User: The target is a bacterial peptidyl-prolyl cis-trans isomerase.

Target sequence: MRSSGSDDELRTITLHFRSFARFGVAPIVTRRADGLSIYRRGTSYNCQKSRKRRNAMKTASGLEYIEIEAGMGAQAESGKTVHVHYTGKFQNGQVFDSSIPRGEPLSFQLGAGRVIKGWDEGIALMKVGGKAQLIIPPHLGYGERGAGGVIPPNATLVFDVELVDVK

Starting minibinder: MSEEEELLLKLLKLMRKYAGWEGGYAPYLDKMIKKAKKGELTEKQRKYIYKMYENFIKLREQNQ

The predicted pose of the binder on its target:
């Protein structure tokens, strides 16, 4: 067994968190869910009428870029600061991160290696106001290492992205 | 600092420690850690931090 102080710390804090929540200091959301429905409103996805034409491409690096909506504003450019709203999912649709609930887009310098390679490449294809889905193979993402136990090794990542602004 | 604020700070710091992607989750966590140390977390931010932590442990358990 690999001894890890971090894993012991996580376990201890998680037990404290769960105990703390049971005594009403944390937010309590109690709702009877008929049939034990999922708390998520995944129902927004039902569009049998997806009439949208998908402009999909796969780049030489293996990035798959699916344009959902063309932007009409400024072209993203390497070296510029971009502001991006995103939802990151695994291929099974499970969300691992999103800027949407935070109400605040992520800002970073494009093309500077501040984000995974699939983002530096994919966002550079967009104009402000645009929406796209990026399908990012592991070598353009977190590779064999994964990330923090949250992204498993060799994960293909799916990002729904909106380019909010370029400065 | 209240007991809740101490817990929130611990949750934030733990998530930050394991954040492997520097460009997304980590900057938000850094911002919230600063606010937590000053006692400036809003009620909406506190609720969201608890939800973030629930998802964080769920994903780690699924991947372990």
């Amino acid at each position: 067994m690999r001894s890890s102080g971090s894993d012991d710390e996580l376990r201890t804090i998680t037990l404290h968190f769960r105990s703390f929540a049971r005594f009403g200091v944390a937010p309590i959301v109690t709702r009877r869910a008929d049939g034990l429905s999922i708390y998520r409103r995944g129902t927004s996805y039902n569009c049998q009428k997806s009439r949208k034409r998908r402009n999909a491409m796969k780049t030489a690096s293996g990035l798959e870029y699916i344009e959902i909506e063309a932007g009409m504003g400024a072209q993203a450019e390497s070296g510029k600061t971009v502001h991006v709203h995103y939802t990151g999912k695994f291929q099974n649709g499970q969300v691992f991160d999103s800027s949407i609930p935070r109400g605040e887009p992520l800002s970073f310098q494009l093309g500077a290696g501040r984000v995974i390679k699939g983002w530096d490449e994919g966002i550079a294809l967009m104009k402000v106001g645009g929406k796209a889905q990026l399908i990012i193979p592991p070598h353009l993402g977190y590779g064999e290492r994964g990330a923090g136990g949250v992204i498993p090794p060799n994960a293909t990542l799916v990002f729904d992205v909106e380019l909010v602004d370029v400065k | 600092m209240s007991e809740e604020e101490e817990l929130l700070l611990k949750l934030l710091k733990l998530m930050r420690k394991y954040a492997g992607w520097e460009g997304g989750y980590a900057p938000y966590l850094d911002k919230m850690i600063k606010k937590a140390k000053k006692g400036e977390l809003t009620e909406k931010q506190r609720k969201y931090i608890y939800k973030m932590y629930e998802n964080f442990i769920k994903l780690r358990e699924q991947n372990q």

All structures and outcomes here are computed predictions, untested by experiment.

What do the binder mutations E3G, Y18F, K31R and N55E do together?

Advisor: Predicted affinity falls sharply, so the starting design remains the current lead. In it, binder Glu3 rests on target Phe20, binder Tyr18 hydrogen-bonds to the backbone of target Ser6, and binder Lys31 pairs with target Glu104. Phenylalanine lacks the hydroxyl for that hydrogen bond, but the variant cannot be placed reliably, leaving the cause open.

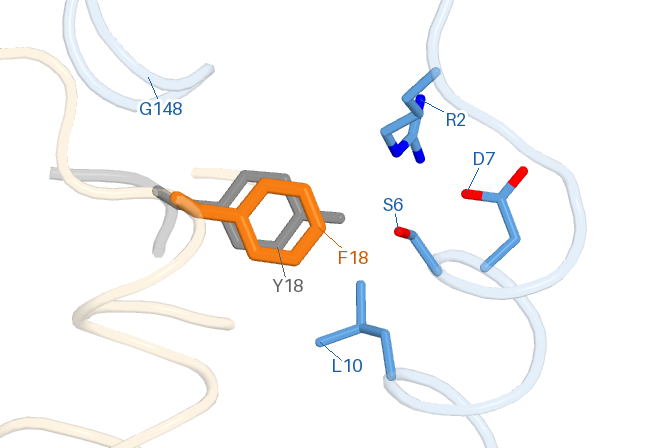
Y18F near target Ser6, Asp7 and Gly148, with the old side chain gray, the new one orange and target residues blue. Only one of the repeated predictions is pictured each time, with dashes for its possible hydrogen bonds; the text follows the consensus of the predictions, so the two can differ.

User: What about L7I, Y28Q, E54P and F56K?

Advisor: The modelled interaction gets much weaker, with no dependable pose. The original side chains cover target His16, Phe17, Phe20, Arg102, Leu10 and Val150. Proline may distort the binder's third helix, and lysine may suit the Leu10 and Val150 patch poorly.

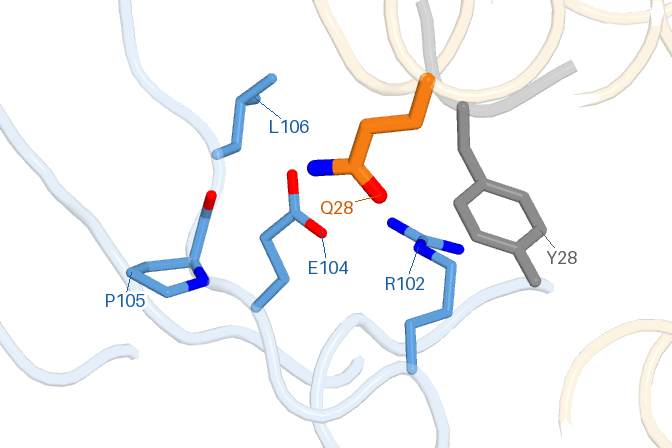
Y28Q near target Arg102 and Glu104, with the variant laid onto the earlier pose.

User: And E4W, K17L, E22D and Y48L?

Advisor: These are predicted to weaken binding greatly, and the new contacts are uncertain. Leucine cannot reproduce binder Lys17's hydrogen bond to target Ser6 or its salt bridge to Glu9. Binder Tyr48's ring, which lies against target Pro101 and Arg102, also goes.

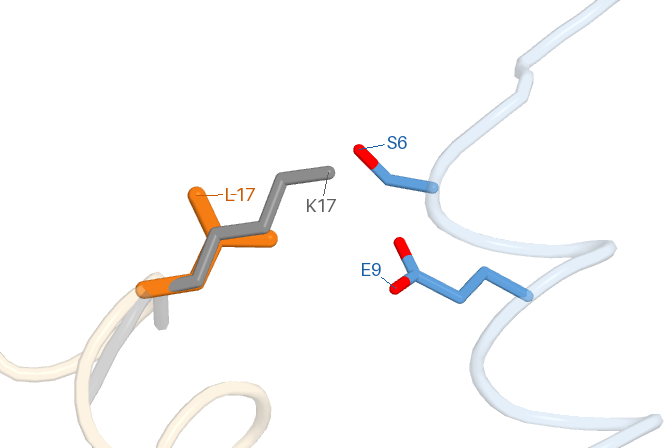
K17L beside target Ser6 and Glu9, with the variant laid onto the earlier pose.

User: What does G23P do alone?

Advisor: Predicted affinity stays about level, and the mutation is not kept. The binder's loop glycine only grazes target Leu106, whereas proline sits against target Val115. Binder Tyr18 loses its hydrogen bond to target Ser6, perhaps offsetting that gain.

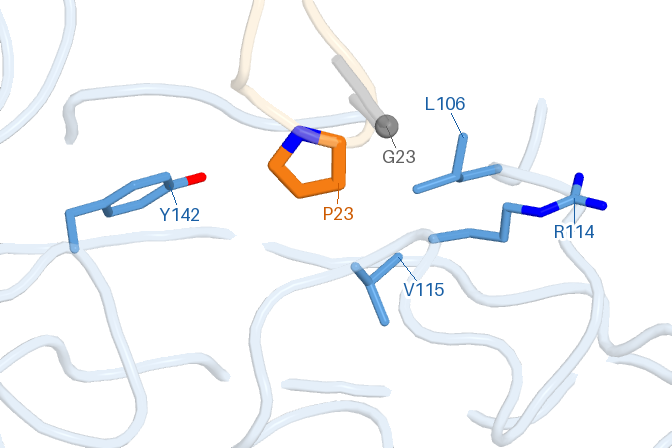
G23P among target Leu106, Arg114, Val115 and Tyr142.

User: How do E4K, Y53D, F56V and E61D fare?

Advisor: Predicted affinity drops steeply, and no trustworthy pose emerges. In the lead, binder Tyr53 and Phe56 cover target Thr14, Phe17, Leu10 and Val150, while binder Glu61 pairs with target Arg18. Removing both rings plausibly strips away important nonpolar packing.

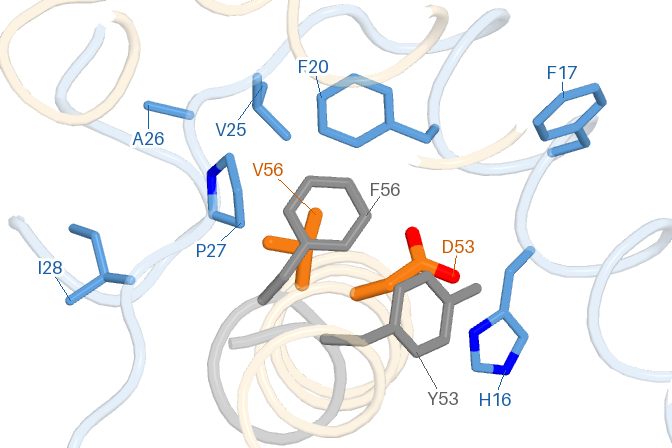
Y53D and F56V, shown with target His16, Phe17 and Phe20.

User: What happens with L14V, W21Y, Y25V and Y53F?

Advisor: The modelled interaction gets weaker. Binder Val14 keeps target Ile13 but no longer reaches Glu9 or Leu10, and binder Tyr21 loses tryptophan's contacts with target Tyr142 and Ala147. Binder Phe53 retains its packing without the hydrogen bond to target Thr14. The smaller side chains may fill the interface less well.

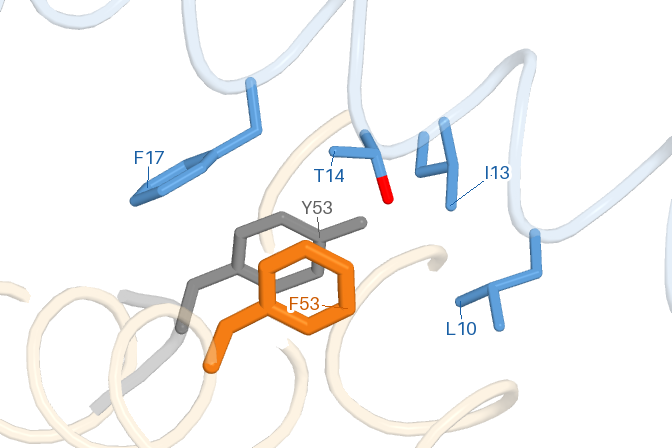
Y53F beside target Ile13, Thr14 and Phe17.

User: And Y25P alone?

Advisor: This is predicted to strengthen binding, and the variant becomes the current lead. Binder Tyr25 lies against target Asp97, while proline only brushes Tyr86, Asp97 and Arg102. Elsewhere, binder Trp21 gains a hydrogen bond to target Tyr142 and binder Lys10 meets target Ile13, though binder Lys17 loses its bond to target Ser6. The benefit may be indirect, with proline at the start of the second helix shaping the preceding loop.

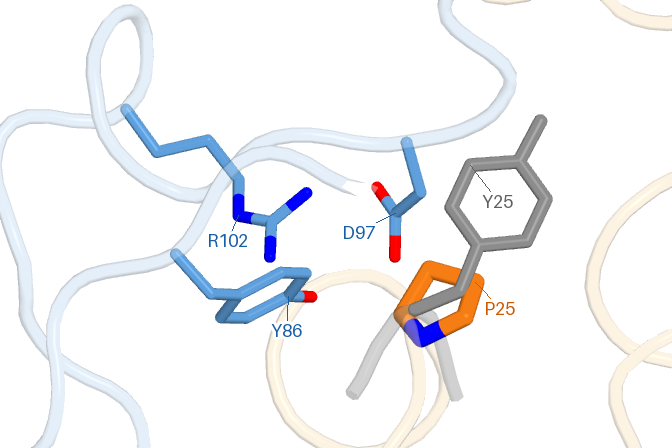
Y25P near target Tyr86, Asp97 and Arg102.

User: What does E22G do to this lead?

Advisor: Predicted affinity falls a long way. Binder Glu22 forms a salt bridge with target Arg114 in the lead, but glycine merely skims that area. Binder Trp21 also loses its contacts with target Tyr142 and Ala147, suggesting that a run of three glycines leaves the loop too loose.

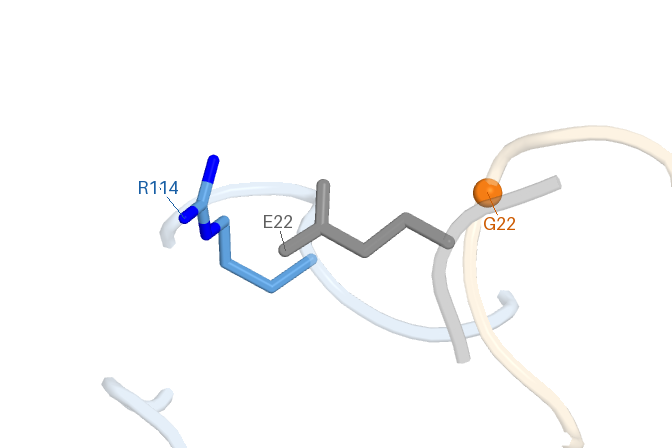
E22G near target Arg114, with the old binder laid onto the new pose.

User: How about K58N?

Advisor: The modelled interaction is essentially unchanged, so the lead stays. Asparagine trades a glancing contact with target Gln94 for a hydrogen bond to target Arg18. Such a bond may gain little over bonding to water.

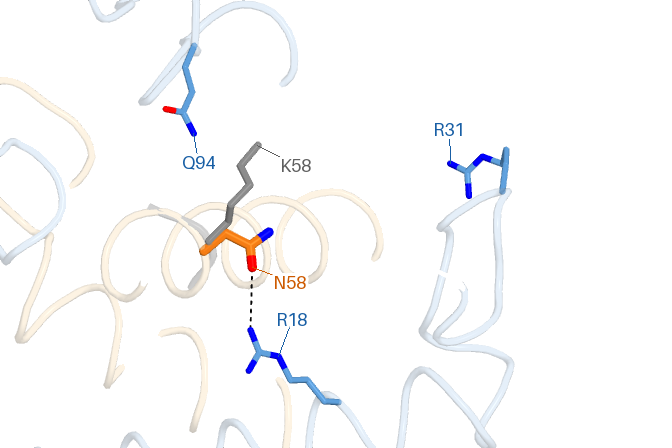
K58N with target Arg18, Arg31 and Gln94.

User: And K31M?

Advisor: It is predicted to weaken binding substantially. Methionine is similar in size to lysine but uncharged, so the salt bridge to target Glu104 disappears. As this is the only mutation, the charge pair appears important.

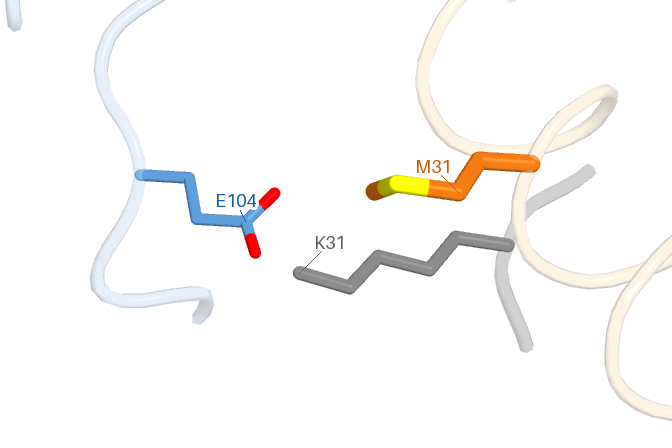
K31M beside target Glu104.

User: What comes of K17R, E22G, Y50F and K58N?

Advisor: Predicted affinity falls. Binder Arg17 preserves the salt bridge to target Glu9, and binder Phe50 reaches target Phe20 as well as Phe17. However, binder Gly22 gives up the pairing with target Arg114, and binder Trp21 again loses its hydrogen bond to target Tyr142. Given its effect alone, E22G is the likeliest cause.

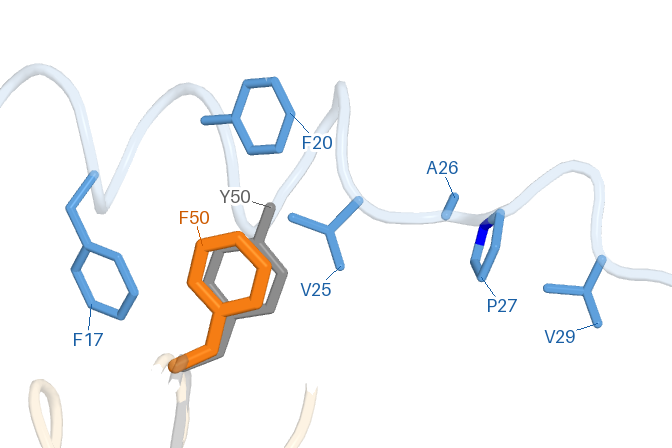
Y50F near target Phe17, Phe20 and Pro27.

User: What about L11I, G23P, Y53F and K58E?

Advisor: The modelled interaction gets stronger, and all four mutations join Y25P in the current lead. Where glycine makes only light contact, binder Pro23 nestles among target Tyr86, Val115, Ile116, Trp119 and Phe159. Binder Glu22's backbone now hydrogen-bonds to target Ile116 and Tyr142. Binder Phe53 loses the hydrogen bond to target Thr14 but adds packing with Ile13, binder Ile11 loosens from target Phe17, and binder position 58 stays peripheral.

Proline's nonpolar ring in that hydrophobic pocket is a plausible source of the gain. Since G23P alone is neutral in the starting design, it may need Y25P or the accompanying mutations.

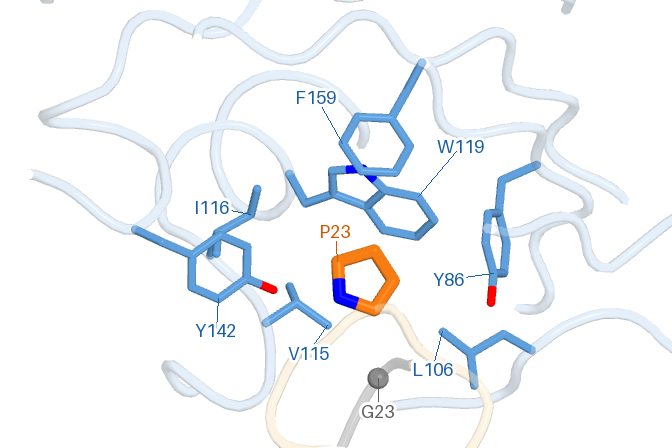
G23P among target Tyr86, Val115, Ile116, Trp119 and Phe159.

User: How do K47R, Y48R, Q62N and N63S compare?

Advisor: They lower predicted affinity markedly. Binder Arg48 keeps contact with target Pro101 and Arg102 and adds hydrogen bonds to their backbones. The shorter binder Asn62 and Ser63, however, lose hydrogen bonds to target Gln94 and Val150, along with packing against Pro152. Reach at the helix end may matter, though no mutation is isolated.

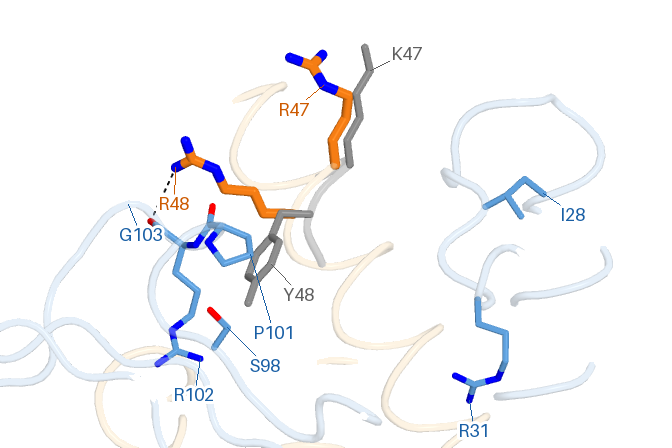
Y48R and K47R with target Ile28, Pro101 and Arg102.

User: And E22R, F56M, L59Y and E61P?

Advisor: The modelled interaction becomes far weaker. Binder Arg22 keeps the loop's backbone hydrogen bonds, so the trouble probably lies in the third helix. There, binder Met56 and Tyr59 both lose target Val150, Tyr59 also leaves target Phe96, and binder Pro61 removes the salt bridge to target Arg18 while possibly bending the helix.

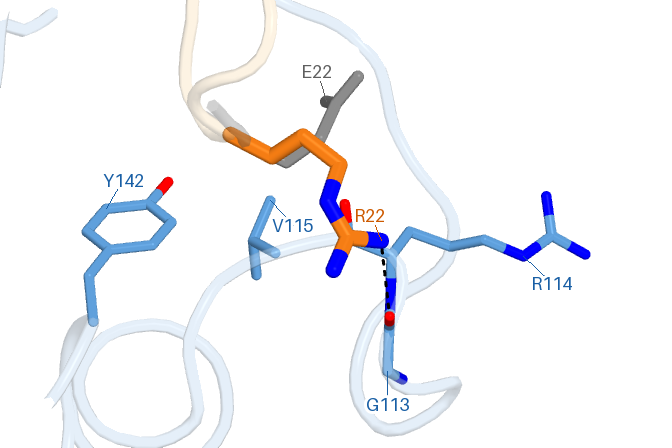
E22R near target Gly113, Arg114 and Tyr142.

User: What do E4W, Y18T, P23V and K51W do?

Advisor: They are predicted to weaken binding severely. Binder Val23 touches target Arg114, Val115 and Ile116 but misses the pocket's aromatic residues, and binder Glu22's backbone hydrogen bonds vanish. The new tryptophans find target Phe20, Val25 and Tyr39, which apparently cannot make up for an unseated loop.

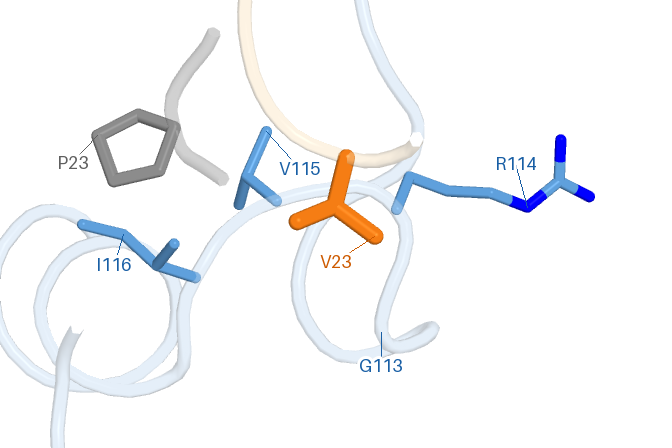
P23V near target Arg114, Val115 and Ile116, with the old binder laid onto the new pose.

User: How about G20L, E22Q, K51S and N55R?

Advisor: Predicted affinity hardly moves, and the lead is retained. Binder Leu20 gains contact with target Gly148, while binder Arg55 swaps a hydrogen bond to target Val95 for packing against Val95 and Phe96. Binder Gln22 keeps the backbone bonds, suggesting that glutamate's charge is now dispensable.

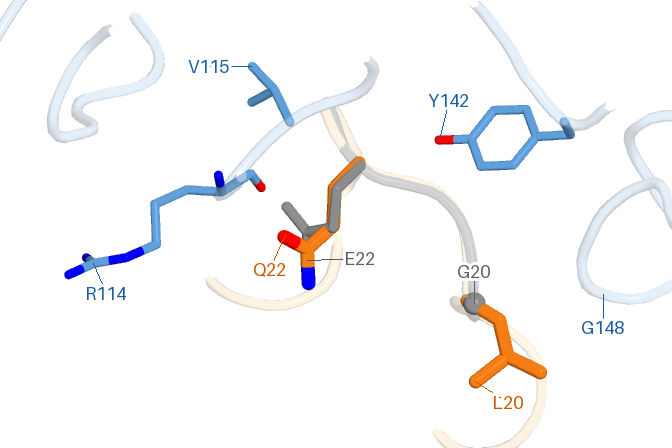
E22Q and G20L with target Arg114, Val115, Tyr142 and Gly148.

User: What happens with I11L, E22G, Y50F and E58K?

Advisor: Predicted affinity rises, making this variant the current lead. Restored binder Leu11 settles against target Phe17, binder Phe50 keeps Phe17 and exchanges target Ile28 for Phe20, and restored binder Lys58 remains peripheral. Binder Trp21 gains target Phe96 and Asp97, although packing against target Tyr86 and Ile13 loosens elsewhere.

Binder Gly22 loses side-chain contact with target Val115 but retains the backbone bonds to Ile116 and Tyr142. Neighbouring binder Pro23 may now steady the loop enough to tolerate a glycine that is harmful without it. No single mutation can take the credit.

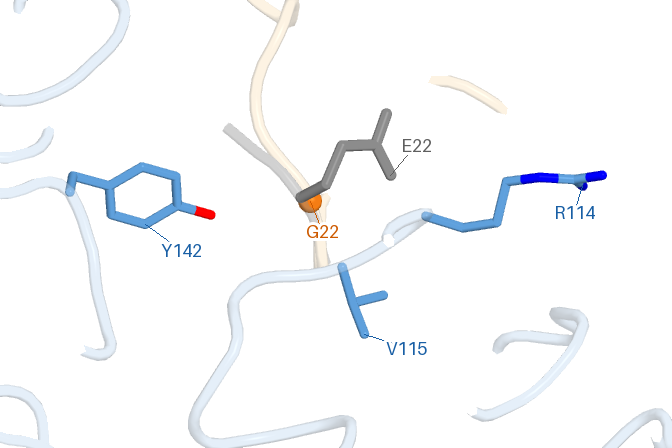
E22G beside target Arg114, Val115 and Tyr142.

User: And K10E, L14I, F50Y and F56W?

Advisor: The modelled interaction stays about as strong, so these are not kept. Binder Glu10 gains a hydrogen bond to target His16, while binder Tyr50 loses target Phe20. Binder Ile14 shifts from target Leu10 to Glu9, and binder Trp56 from target Val150 to Leu10. These exchanges may roughly cancel.

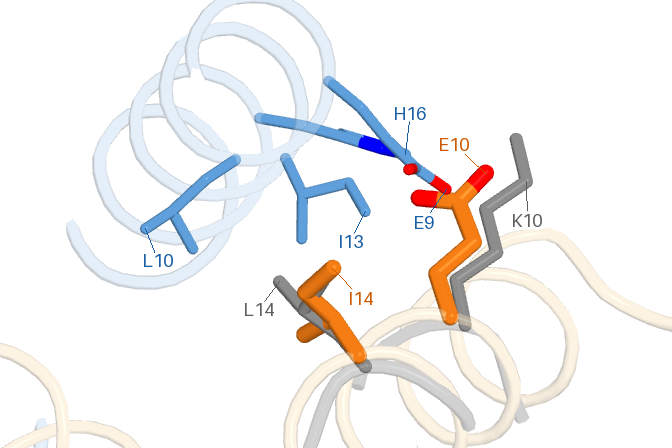
L14I and K10E with target Glu9, Leu10, Ile13 and His16.

User: What about L11S, K51L, F56E and E61R?

Advisor: Predicted affinity falls sharply, and the current lead stands. Binder Ser11 no longer reaches target Phe17, and binder Arg61 reverses the charge that pairs with target Arg18, losing the salt bridge. Binder Glu56 still lies against target Val150, but its charge probably suits that nonpolar surface less well than phenylalanine's ring. Binder Trp21 also loses target Phe96 and Asp97. Binder Leu51 gains contact with target Ile28, apparently too little to offset these losses, though no single mutation can be blamed.

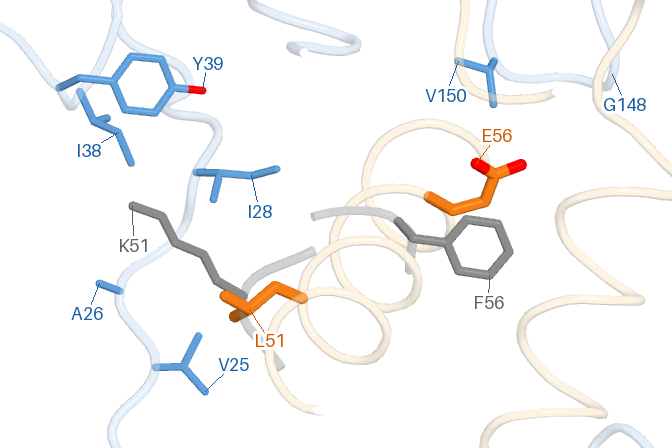
K51L and F56E with target Ile28, Tyr39, Gly148 and Val150.

User: Which design is best overall?

Advisor: It is the lead carrying E22G, G23P, Y25P, Y50F and Y53F, whose predicted affinity is far above that of the starting design.

Final sequence: MSEEEELLLKLLKLMRKYAGWGPGPAPYLDKMIKKAKKGELTEKQRKYIFKMFENFIKLREQNQ

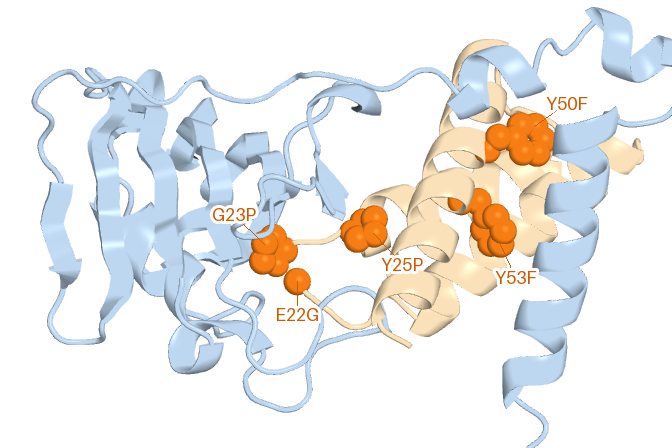
The final complex, with the target pale blue, the binder pale orange and side chains that differ from the start as orange spheres.

User: What does this target want from a binder?

Advisor: The predictions favor a loop seated in the target's hydrophobic pocket. Binder Pro23 meets target Val115, Ile116, Trp119 and Phe159, and the large ring of binder Trp21 lies against target Phe96 and Tyr142. Binder position 22 contributes backbone hydrogen bonds, and Pro25 appears to help shape the loop.

Along the helices, they favor nonpolar side chains: binder Leu7, Leu11, Phe50, Phe53 and Ile57 around target Phe17, binder Leu14 against target Leu10 and Ile13, and binder Leu59 with an aromatic residue at 56 near target Val150. Polar contacts complete the interface. The clearest case is binder Lys31 with target Glu104, while binder Glu61 pairs with target Arg18, and binder Gln62 and Asn63 hydrogen-bond to target Gln94 and the Gly149 and Val150 backbone, respectively.

They disfavor removing the charge at binder position 31, or placing glycine at 22 without Pro23. Combined mutations also argue, less directly, against valine at 23, nonaromatic residues at 56, shorter side chains at 62 and 63, and proline within the third helix.